A tryptophan in a surface loop is the landmark of this site on a B30.2/SPRY domain-containing protein from Callorhinchus milii. Other aromatic side chains and several aspartates, mostly in loops, make up much of the remaining surface. The binder is a 68-residue minibinder that faces it with two helices. Both the structures and the binding effects described here are computed, and none has been checked by experiment.

Target sequence: MRRVISPAPAAMTLDPSTANPYLTLNEELTSAQYSFSPRQRPDSPRRFDFCACVLGSERISSGRHYWEVEVGGQTDWDIGVASADSDCLGWIVMTPENGFYTFGHVEEARVGVYVDHEVGQVSFYSADSGCHLHTLNGCFSGPLLPFYYPSADTTAPPLTLCHH

Starting binder: RLSPEEIEEAMEQPIDRIEKEIQYAERYLEESGEKSEELIERLEELEERKERMMEQFEEFKKKQKEKQ

Co-folded model of the target and the binder:
């Protein structure tokens, strides 16, 4: 089922210019972990200043895309996509109206994110079982960027982008 | 587009998340036995942010009742 519907998983990376100071990114830009000791980072108009979130480097402007994320053993995470023109300042109400297409707060270790830009679909799957978890629909008039909001539990494993 | 109930749920999620962030920070402070200025400042910031979020959430709910 999964192979017939989904494209092959992409190797995504994180955009450090968008990372909130309370997130530590690894050198490969594939993992993000919350820390109470904020990192000093250059000012950036695209940096989240309130929410401990980070965006992916890939711009999704057309076509179908699929990638997988290890979200760890906690449930206080959100992943998905955000419109490239979405506001990163202040607290974020994560709704499609505000440009956010996200999913979280479930017991899963690995989640697949699927985007069909032309159809306006963002879908989420259990990467282990291939089961469909959730779908959001919208009208995408511009690029989308992957979005990651890891757990704030500093003892949890980091949120990790799966490279296969 | 989104119903008022769906917007309300979307507003509750960041409040629930910041409450967990506070709980994790308090647990760390208690278990480590060390008070760092950075951790105390973070806790104060988180509490202040939570208060603002809760005020906005209550104002949203008030406006929805006035529409009915």
């Amino acid at each position: 089922m999964r192979r017939v519907i989904s494209p092959a998983p992409a190797a995504m990376t994180l955009d450090p210019s968008t990372a909130n100071p309370y997130l530590t990114l690894n050198e490969e830009l594939t993992s993000a972990q919350y820390s109470f000791s904020p990192r000093q980072r250059p000012d950036s108009p695209r940096r989240f200043d309130f929410c401990a979130c980070v965006l992916g480097s890939e711009r999704i402007s057309s076509g179908r895309h699929y990638w997988e994320v290890e979200v760890g053993g906690q449930t206080d995470w959100d992943i998905g996509v955000a419109s490239a023109d979405s506001d990163c300042l202040g607290w974020i109400v994560m709704t499609p109206e505000n440009g956010f297409y996200t999913f979280g707060h479930v017991e899963e270790a690995r989640v697949g994110v699927y985007v069909d830009h032309e159809v306006g679909q963002v879908s989420f799957y259990s990467a282990d079982s291939g089961c469909h978890l959730h779908t959001l629909n919208g009208c995408f008039s511009g690029p989308l960027l992957p979005f990651y909001y890891p757990s704030a539990d500093t003892t949890a494993p980091p949120l990790t982008l799966c490279h296969h | 587009r989104l119903s008022p109930e769906e917007i309300e749920e979307a507003m509750e999620q960041p409040i629930d998340r910041i409450e967990k962030e506070i709980q994790y920070a308090e647990r760390y402070l208690e278990e480590s036995g060390e008070k760092s200025e950075e951790l105390i400042e973070r806790l104060e910031e988180l509490e202040e942010r939570k208060e603002r979020m809760m005020e906005q959430f209550e104002e949203f709910k008030k406006k929805q009742k006035e529409k009915q």

Initially, the binder's first helix runs from target W91 and V93, past D76, D78 and Y149, to Y34 and F36. Its second helix returns along target F36, Y22, F50 and W91.

With A25->F + L39->I + Q56->N in place, predicted binding falls sharply from the starting level. Binder A25 and L39 originally rest against target F36, while Q56 hydrogen-bonds to target W91. A phenyl ring may crowd the space that alanine fills, but the mutant cannot be placed reliably on the target, so its contacts offer no explanation.

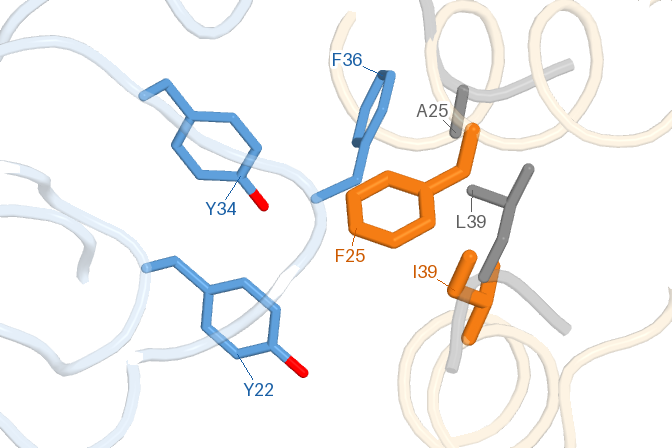
A25->F and L39->I near target Y22, Y34 and F36, with old side chains gray, new ones orange and target residues blue. The close-ups each come from a single predicted structure, whose polar contacts are dashed; the text follows the consensus of the predictions, so the two can differ.

Predicted affinity following Q13->R + Y28->A + E38->D increases over the starting design. Where glutamine only grazes the target, binder R13 forms a salt bridge with D78 and a hydrogen bond with H105, although binder R17 gives up its own bridge to D78. Binder A28 still meets target F36, and the shorter D38 hydrogen-bonds to target S37. The new polar contacts plausibly help, though no replacement is tested alone. This mutant becomes the best design so far.

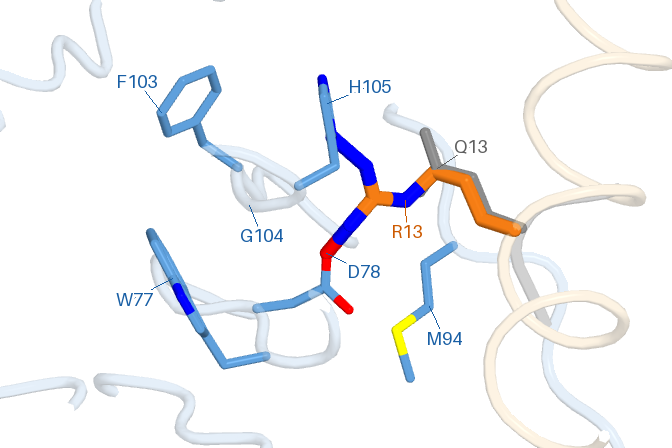
Q13->R beside target D78, M94 and H105.

After P14->E + L39->I + E45->Y, the binder is predicted to bind about as before. Binder E14 and I39 keep the contacts with target W91 and F36, respectively. Binder position 45 trades a hydrogen bond to target Y22 for ring contact with target F50. Gains and losses may cancel, and the replacements are not kept.

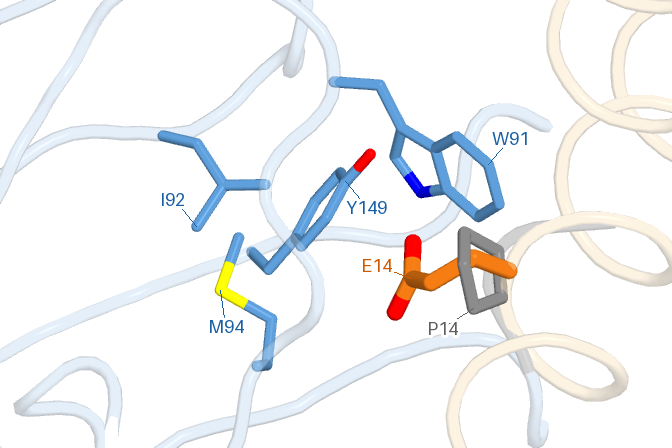
P14->E beside target W91 and Y149.

With R17->V + D38->Q + Q56->M in place, modeled binding falls far below the best design so far. Binder R17 hydrogen-bonds to target Y149 and the backbone of D76 and P150. Valine still touches Y149, but its side chain cannot donate hydrogen bonds. Since binder Q38 and M56 preserve their predecessors' contacts, losing the arginine is the likeliest cause.

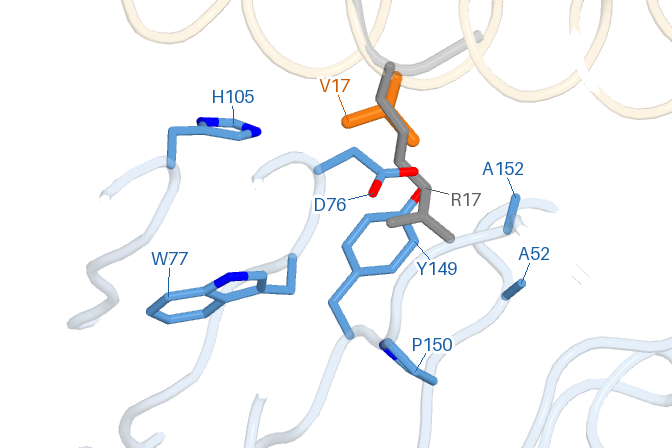
R17->V among target D76, Y149 and P150.

Computed affinity following A10->V + R13->K + A28->I decreases. Binder V10 gains contact with target V93, and I28 stays against target F36. Binder K13, however, holds neither target D78 nor H105, and binder L2 loses contact with target T95. Positive charge alone may be insufficient at position 13, where arginine offers more reach and more donors.

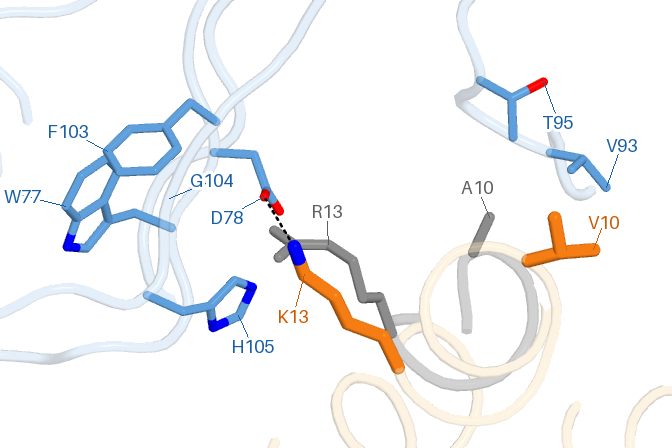
R13->K and A10->V near target D78, H105 and V93.

After L2->F + A25->K + R52->Y, the binder is expected to bind more loosely. Binder F2 lies against target T95 and P96 but loses the backbone hydrogen bond to E97. Binder K25 shifts from target F36 to Y34, and binder D38 lets go of target S37. Disruption around F36 may outweigh the contact that binder Y52 gains with target W91.

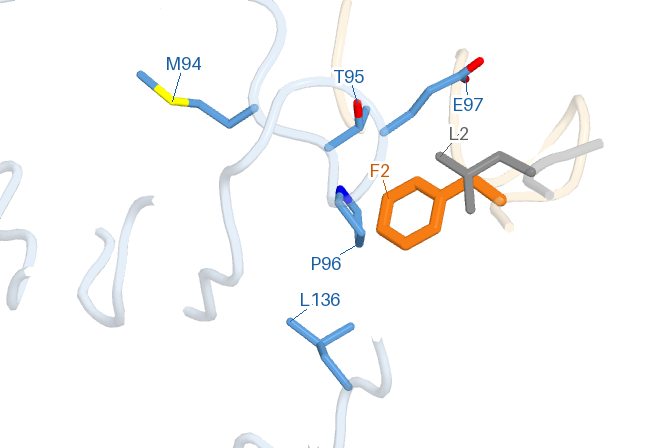
L2->F beside target T95, P96 and E97.

With R17->K + L46->G + R49->Q in place, predicted binding falls. Binder K17 bonds to the backbone of target D76 and pairs with D78, but lacks arginine's hydrogen bonds to Y149 and P150. Binder Q49 still touches target F50 without bonding to the backbone of target D49 and F50. Glycine at 46 may also destabilize the second helix, so the loss has several possible sources.

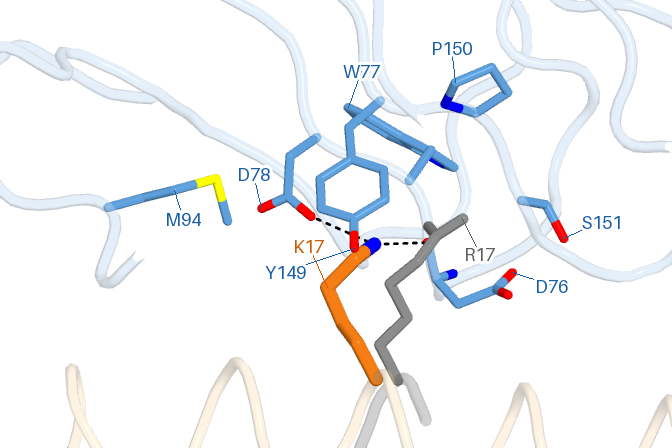
R17->K near target D76, D78, Y149 and P150.

Modeled affinity following R13->Y + R17->W + L39->R decreases steeply. No dependable bound arrangement emerges, so the explanation rests on the old contacts. Bulky neutral rings replace the arginines facing target D76 and D78, and a charge replaces the leucine against target F36. Each is a plausible mismatch.

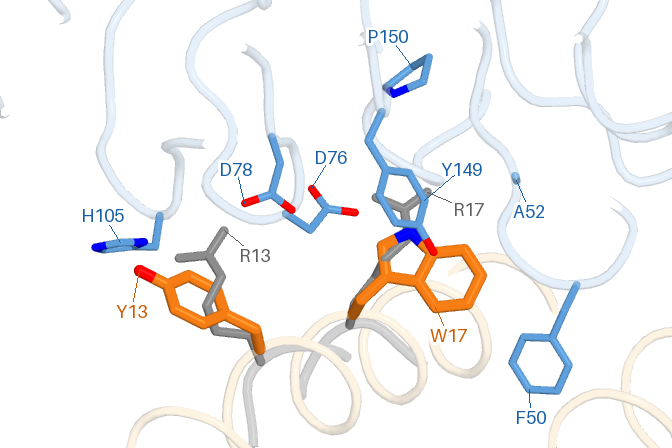
R17->W and R13->Y laid onto the earlier design's pose, near target D76, D78, H105 and Y149.

After D38->E + R42->L + R49->K, the binder is predicted to bind much as before. Binder E38 keeps the hydrogen bond to target S37, and K49 keeps the one to the backbone of target F50. Binder L42 gives up the hydrogen bond to target Y34 but nestles against Y22 and F36, suggesting that nonpolar contact can compensate here. The best design so far is unchanged.

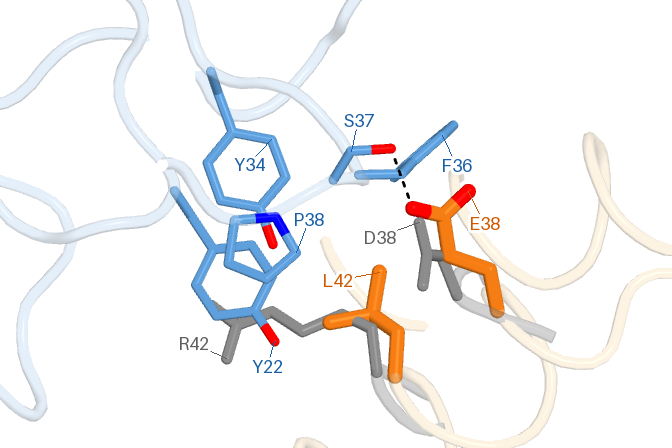
R42->L and D38->E beside target Y22, Y34, F36 and S37.

With A25->M + R42->L + R49->Y in place, computed binding falls sharply. Binder M25 still meets target F36, but L42 now touches only Y22, and binder E21 loses its hydrogen bond to target Y34. Binder Y49 lies against target F50 without arginine's backbone bonds. Because the previous mutant tolerates L42, suspicion falls on the added bulk at 25, the tyrosine at 49, or the combination.

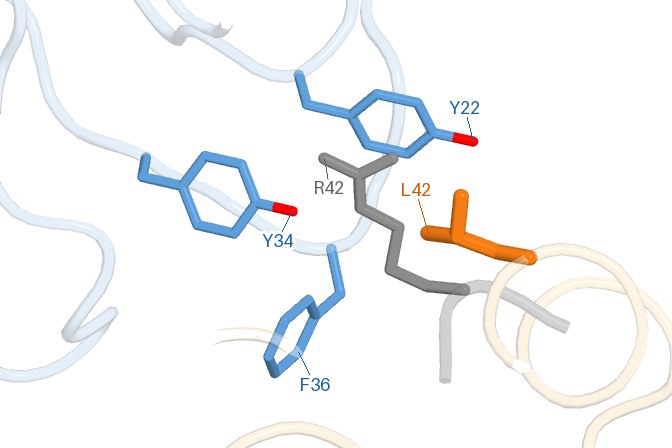
R42->L near target Y22, Y34 and F36.

Predicted affinity following M11->V + A25->I + A28->V decreases greatly. Binder M11 reaches target W91 and V93, whereas the shorter valine holds neither. Binder I25 and V28 still touch target F36, but the nearby hydrogen bond from binder D38 to target S37 disappears. These branched side chains favor helices less than alanine does and may also fit F36 poorly.

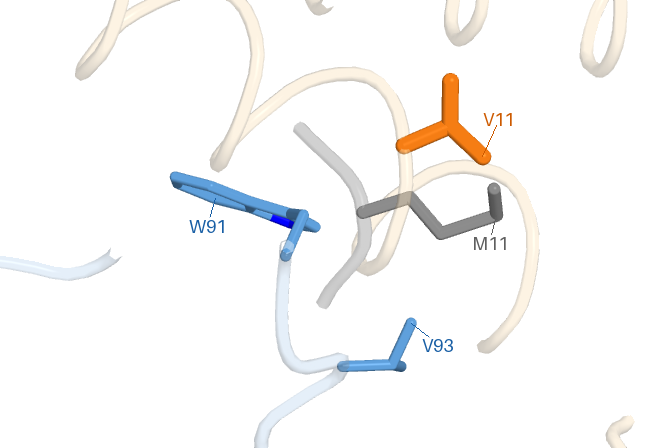
M11->V beside target W91 and V93.

After P14->T + Y24->L + M53->V, the binder is expected to bind more loosely. Binder T14 loses proline's contact with target W91, and V53 touches W91 without reaching target F50 as methionine does. Binder L24 keeps tyrosine's contacts with target A152 and D153. Thinner coverage of the aromatic patch is a reasonable explanation.

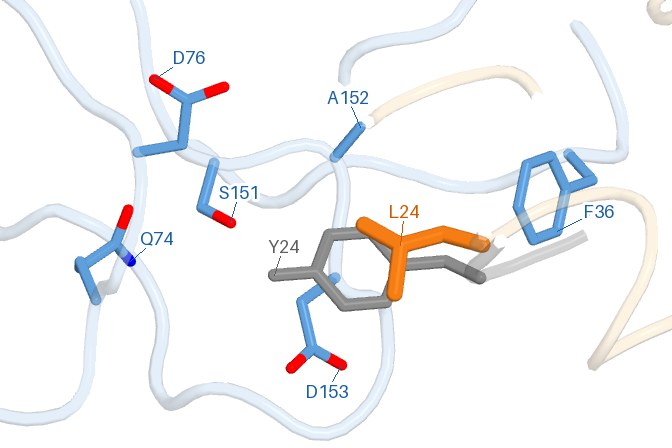
Y24->L near target D76, A152 and D153.

With R17->K + R42->F + R49->Y in place, modeled binding falls steeply. Binder K17 keeps its bond to the backbone of target D76 but loses those to P150 and Y149. Binder F42 sits among target Y22, Y34 and F36, and binder Y49 against target F50, both without the arginines' hydrogen bonds. Ring contact apparently cannot make up for this combined loss.

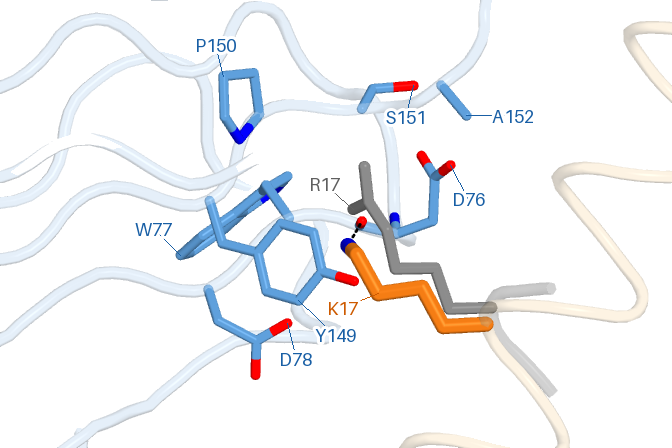
R17->K among target D76, D78, Y149 and P150.

Computed affinity following R1->S + L2->T + Y24->R increases. Tyrosine at binder position 24 merely rests against target A152 and D153. Arginine keeps those contacts, forms salt bridges with D76 and D153, and hydrogen-bonds to T75 and the backbone of A152. Binder R17 regains target D78 while losing its bond to P150, and binder K20 releases T75 and D76. Binder S1 has no lasting contact, and T2 retains only target T95. Matching the acidic patch probably drives the gain, although R24 is not tested alone. All three replacements carry forward into the new best design so far.

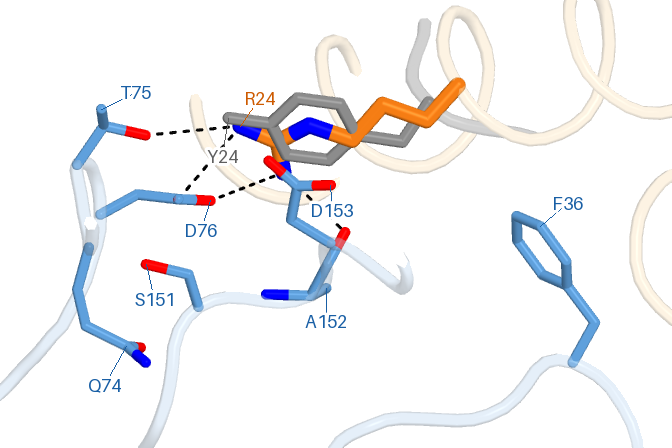
Y24->R among target T75, D76, A152 and D153.

After M11->F + P14->K + L39->P, the binder is predicted to bind more loosely than that design. Binder F11 keeps target W91 and V93, and K14 adds hydrogen bonds to target Y149 and the backbone of I92. Binder P39 still touches target F36, but proline can distort a helix. That could explain why binder D38, R49 and M53, all on the same helix, lose contacts.

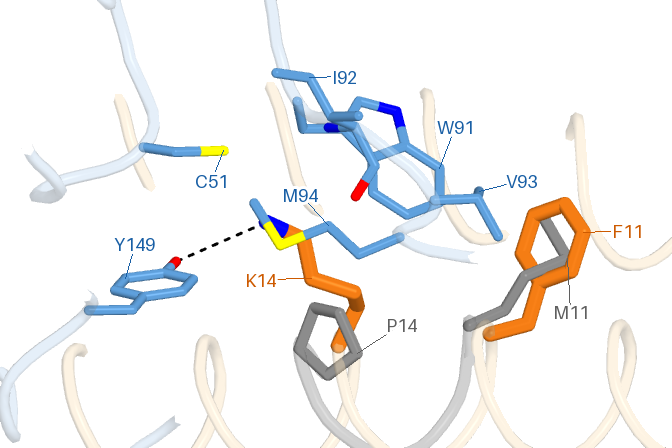
P14->K and M11->F near target W91, I92, V93 and Y149.

With T2->Y + I15->Y + R17->I in place, predicted binding falls sharply. The mutant's position on the target is too uncertain to read new contacts. Binder T2 originally touches target T95, and I15 only brushes W91. Isoleucine cannot reproduce the bonds from binder R17 to target D78 and the D76 backbone, which makes it the leading suspect.

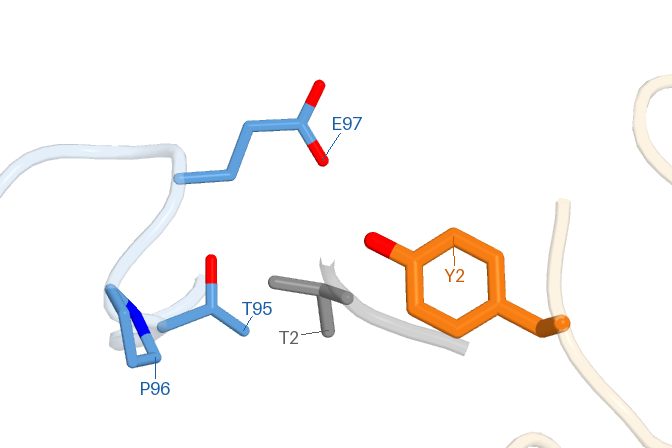
T2->Y laid onto the earlier design's pose, beside target T95, P96 and E97.

Modeled affinity following K20->T + D38->S + Q56->Y decreases. Binder position 20 has little target contact before or after, and Y56 meets target W91 as glutamine does. The clearest loss is at binder position 38, where serine is probably too short to keep the hydrogen bond to target S37.

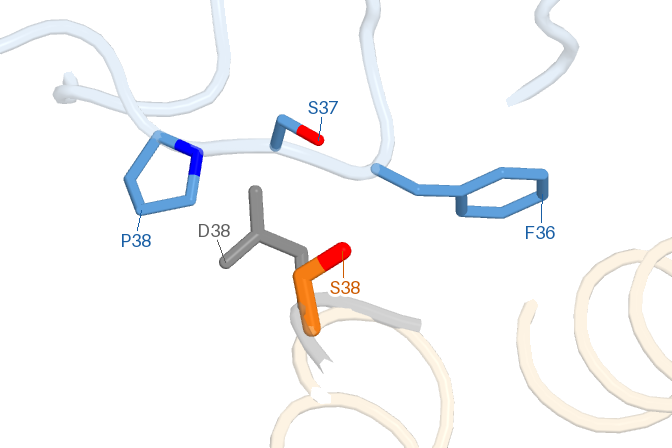
D38->S beside target F36, S37 and P38.

The best design overall carries R1->S + L2->T + Q13->R + Y24->R + Y28->A + E38->D. It is predicted to bind far better than the starting design, with a confidently modeled interface.

Final binder: STSPEEIEEAMERPIDRIEKEIQRAERALEESGEKSEDLIERLEELEERKERMMEQFEEFKKKQKEKQ

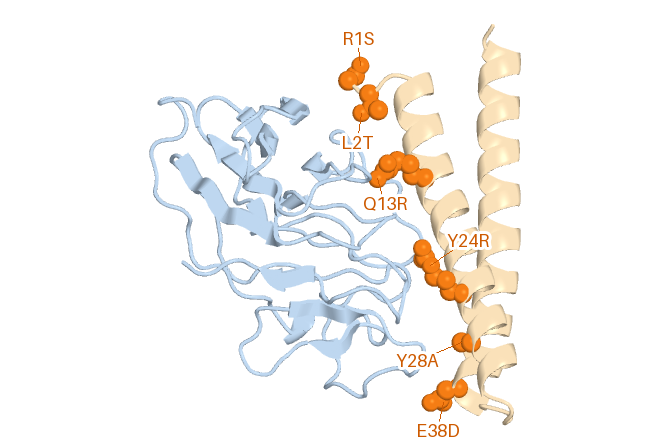
The whole final complex, with the target pale blue, the binder pale orange and side chains that differ from the start as orange spheres.

The predictions favor arginine at binder positions 13, 17 and 24, facing target D76, D78 and D153, where it can combine salt bridges with hydrogen bonds. Every mutant that replaces R13 or R17 fares worse, even with lysine, though always alongside other replacements.

Around target F36, they favor alanine at binder positions 25 and 28, with leucine or isoleucine at 39. Binder E21 supplies a hydrogen bond to target Y34, and aspartate or glutamate at 38 can reach target S37. Position 42 appears to accept arginine or leucine, while 49 suits a long, basic side chain that bonds to the backbone at target F50. Methionines at binder positions 11 and 53, together with P14, cover the nonpolar patch of target W91, V93 and F50.

The models argue against enlarging binder A25, shortening either methionine, putting tyrosine at 49, or introducing glycine or proline into the second helix. Because the replacements come in groups, these preferences are inferences from recurring patterns and contacts.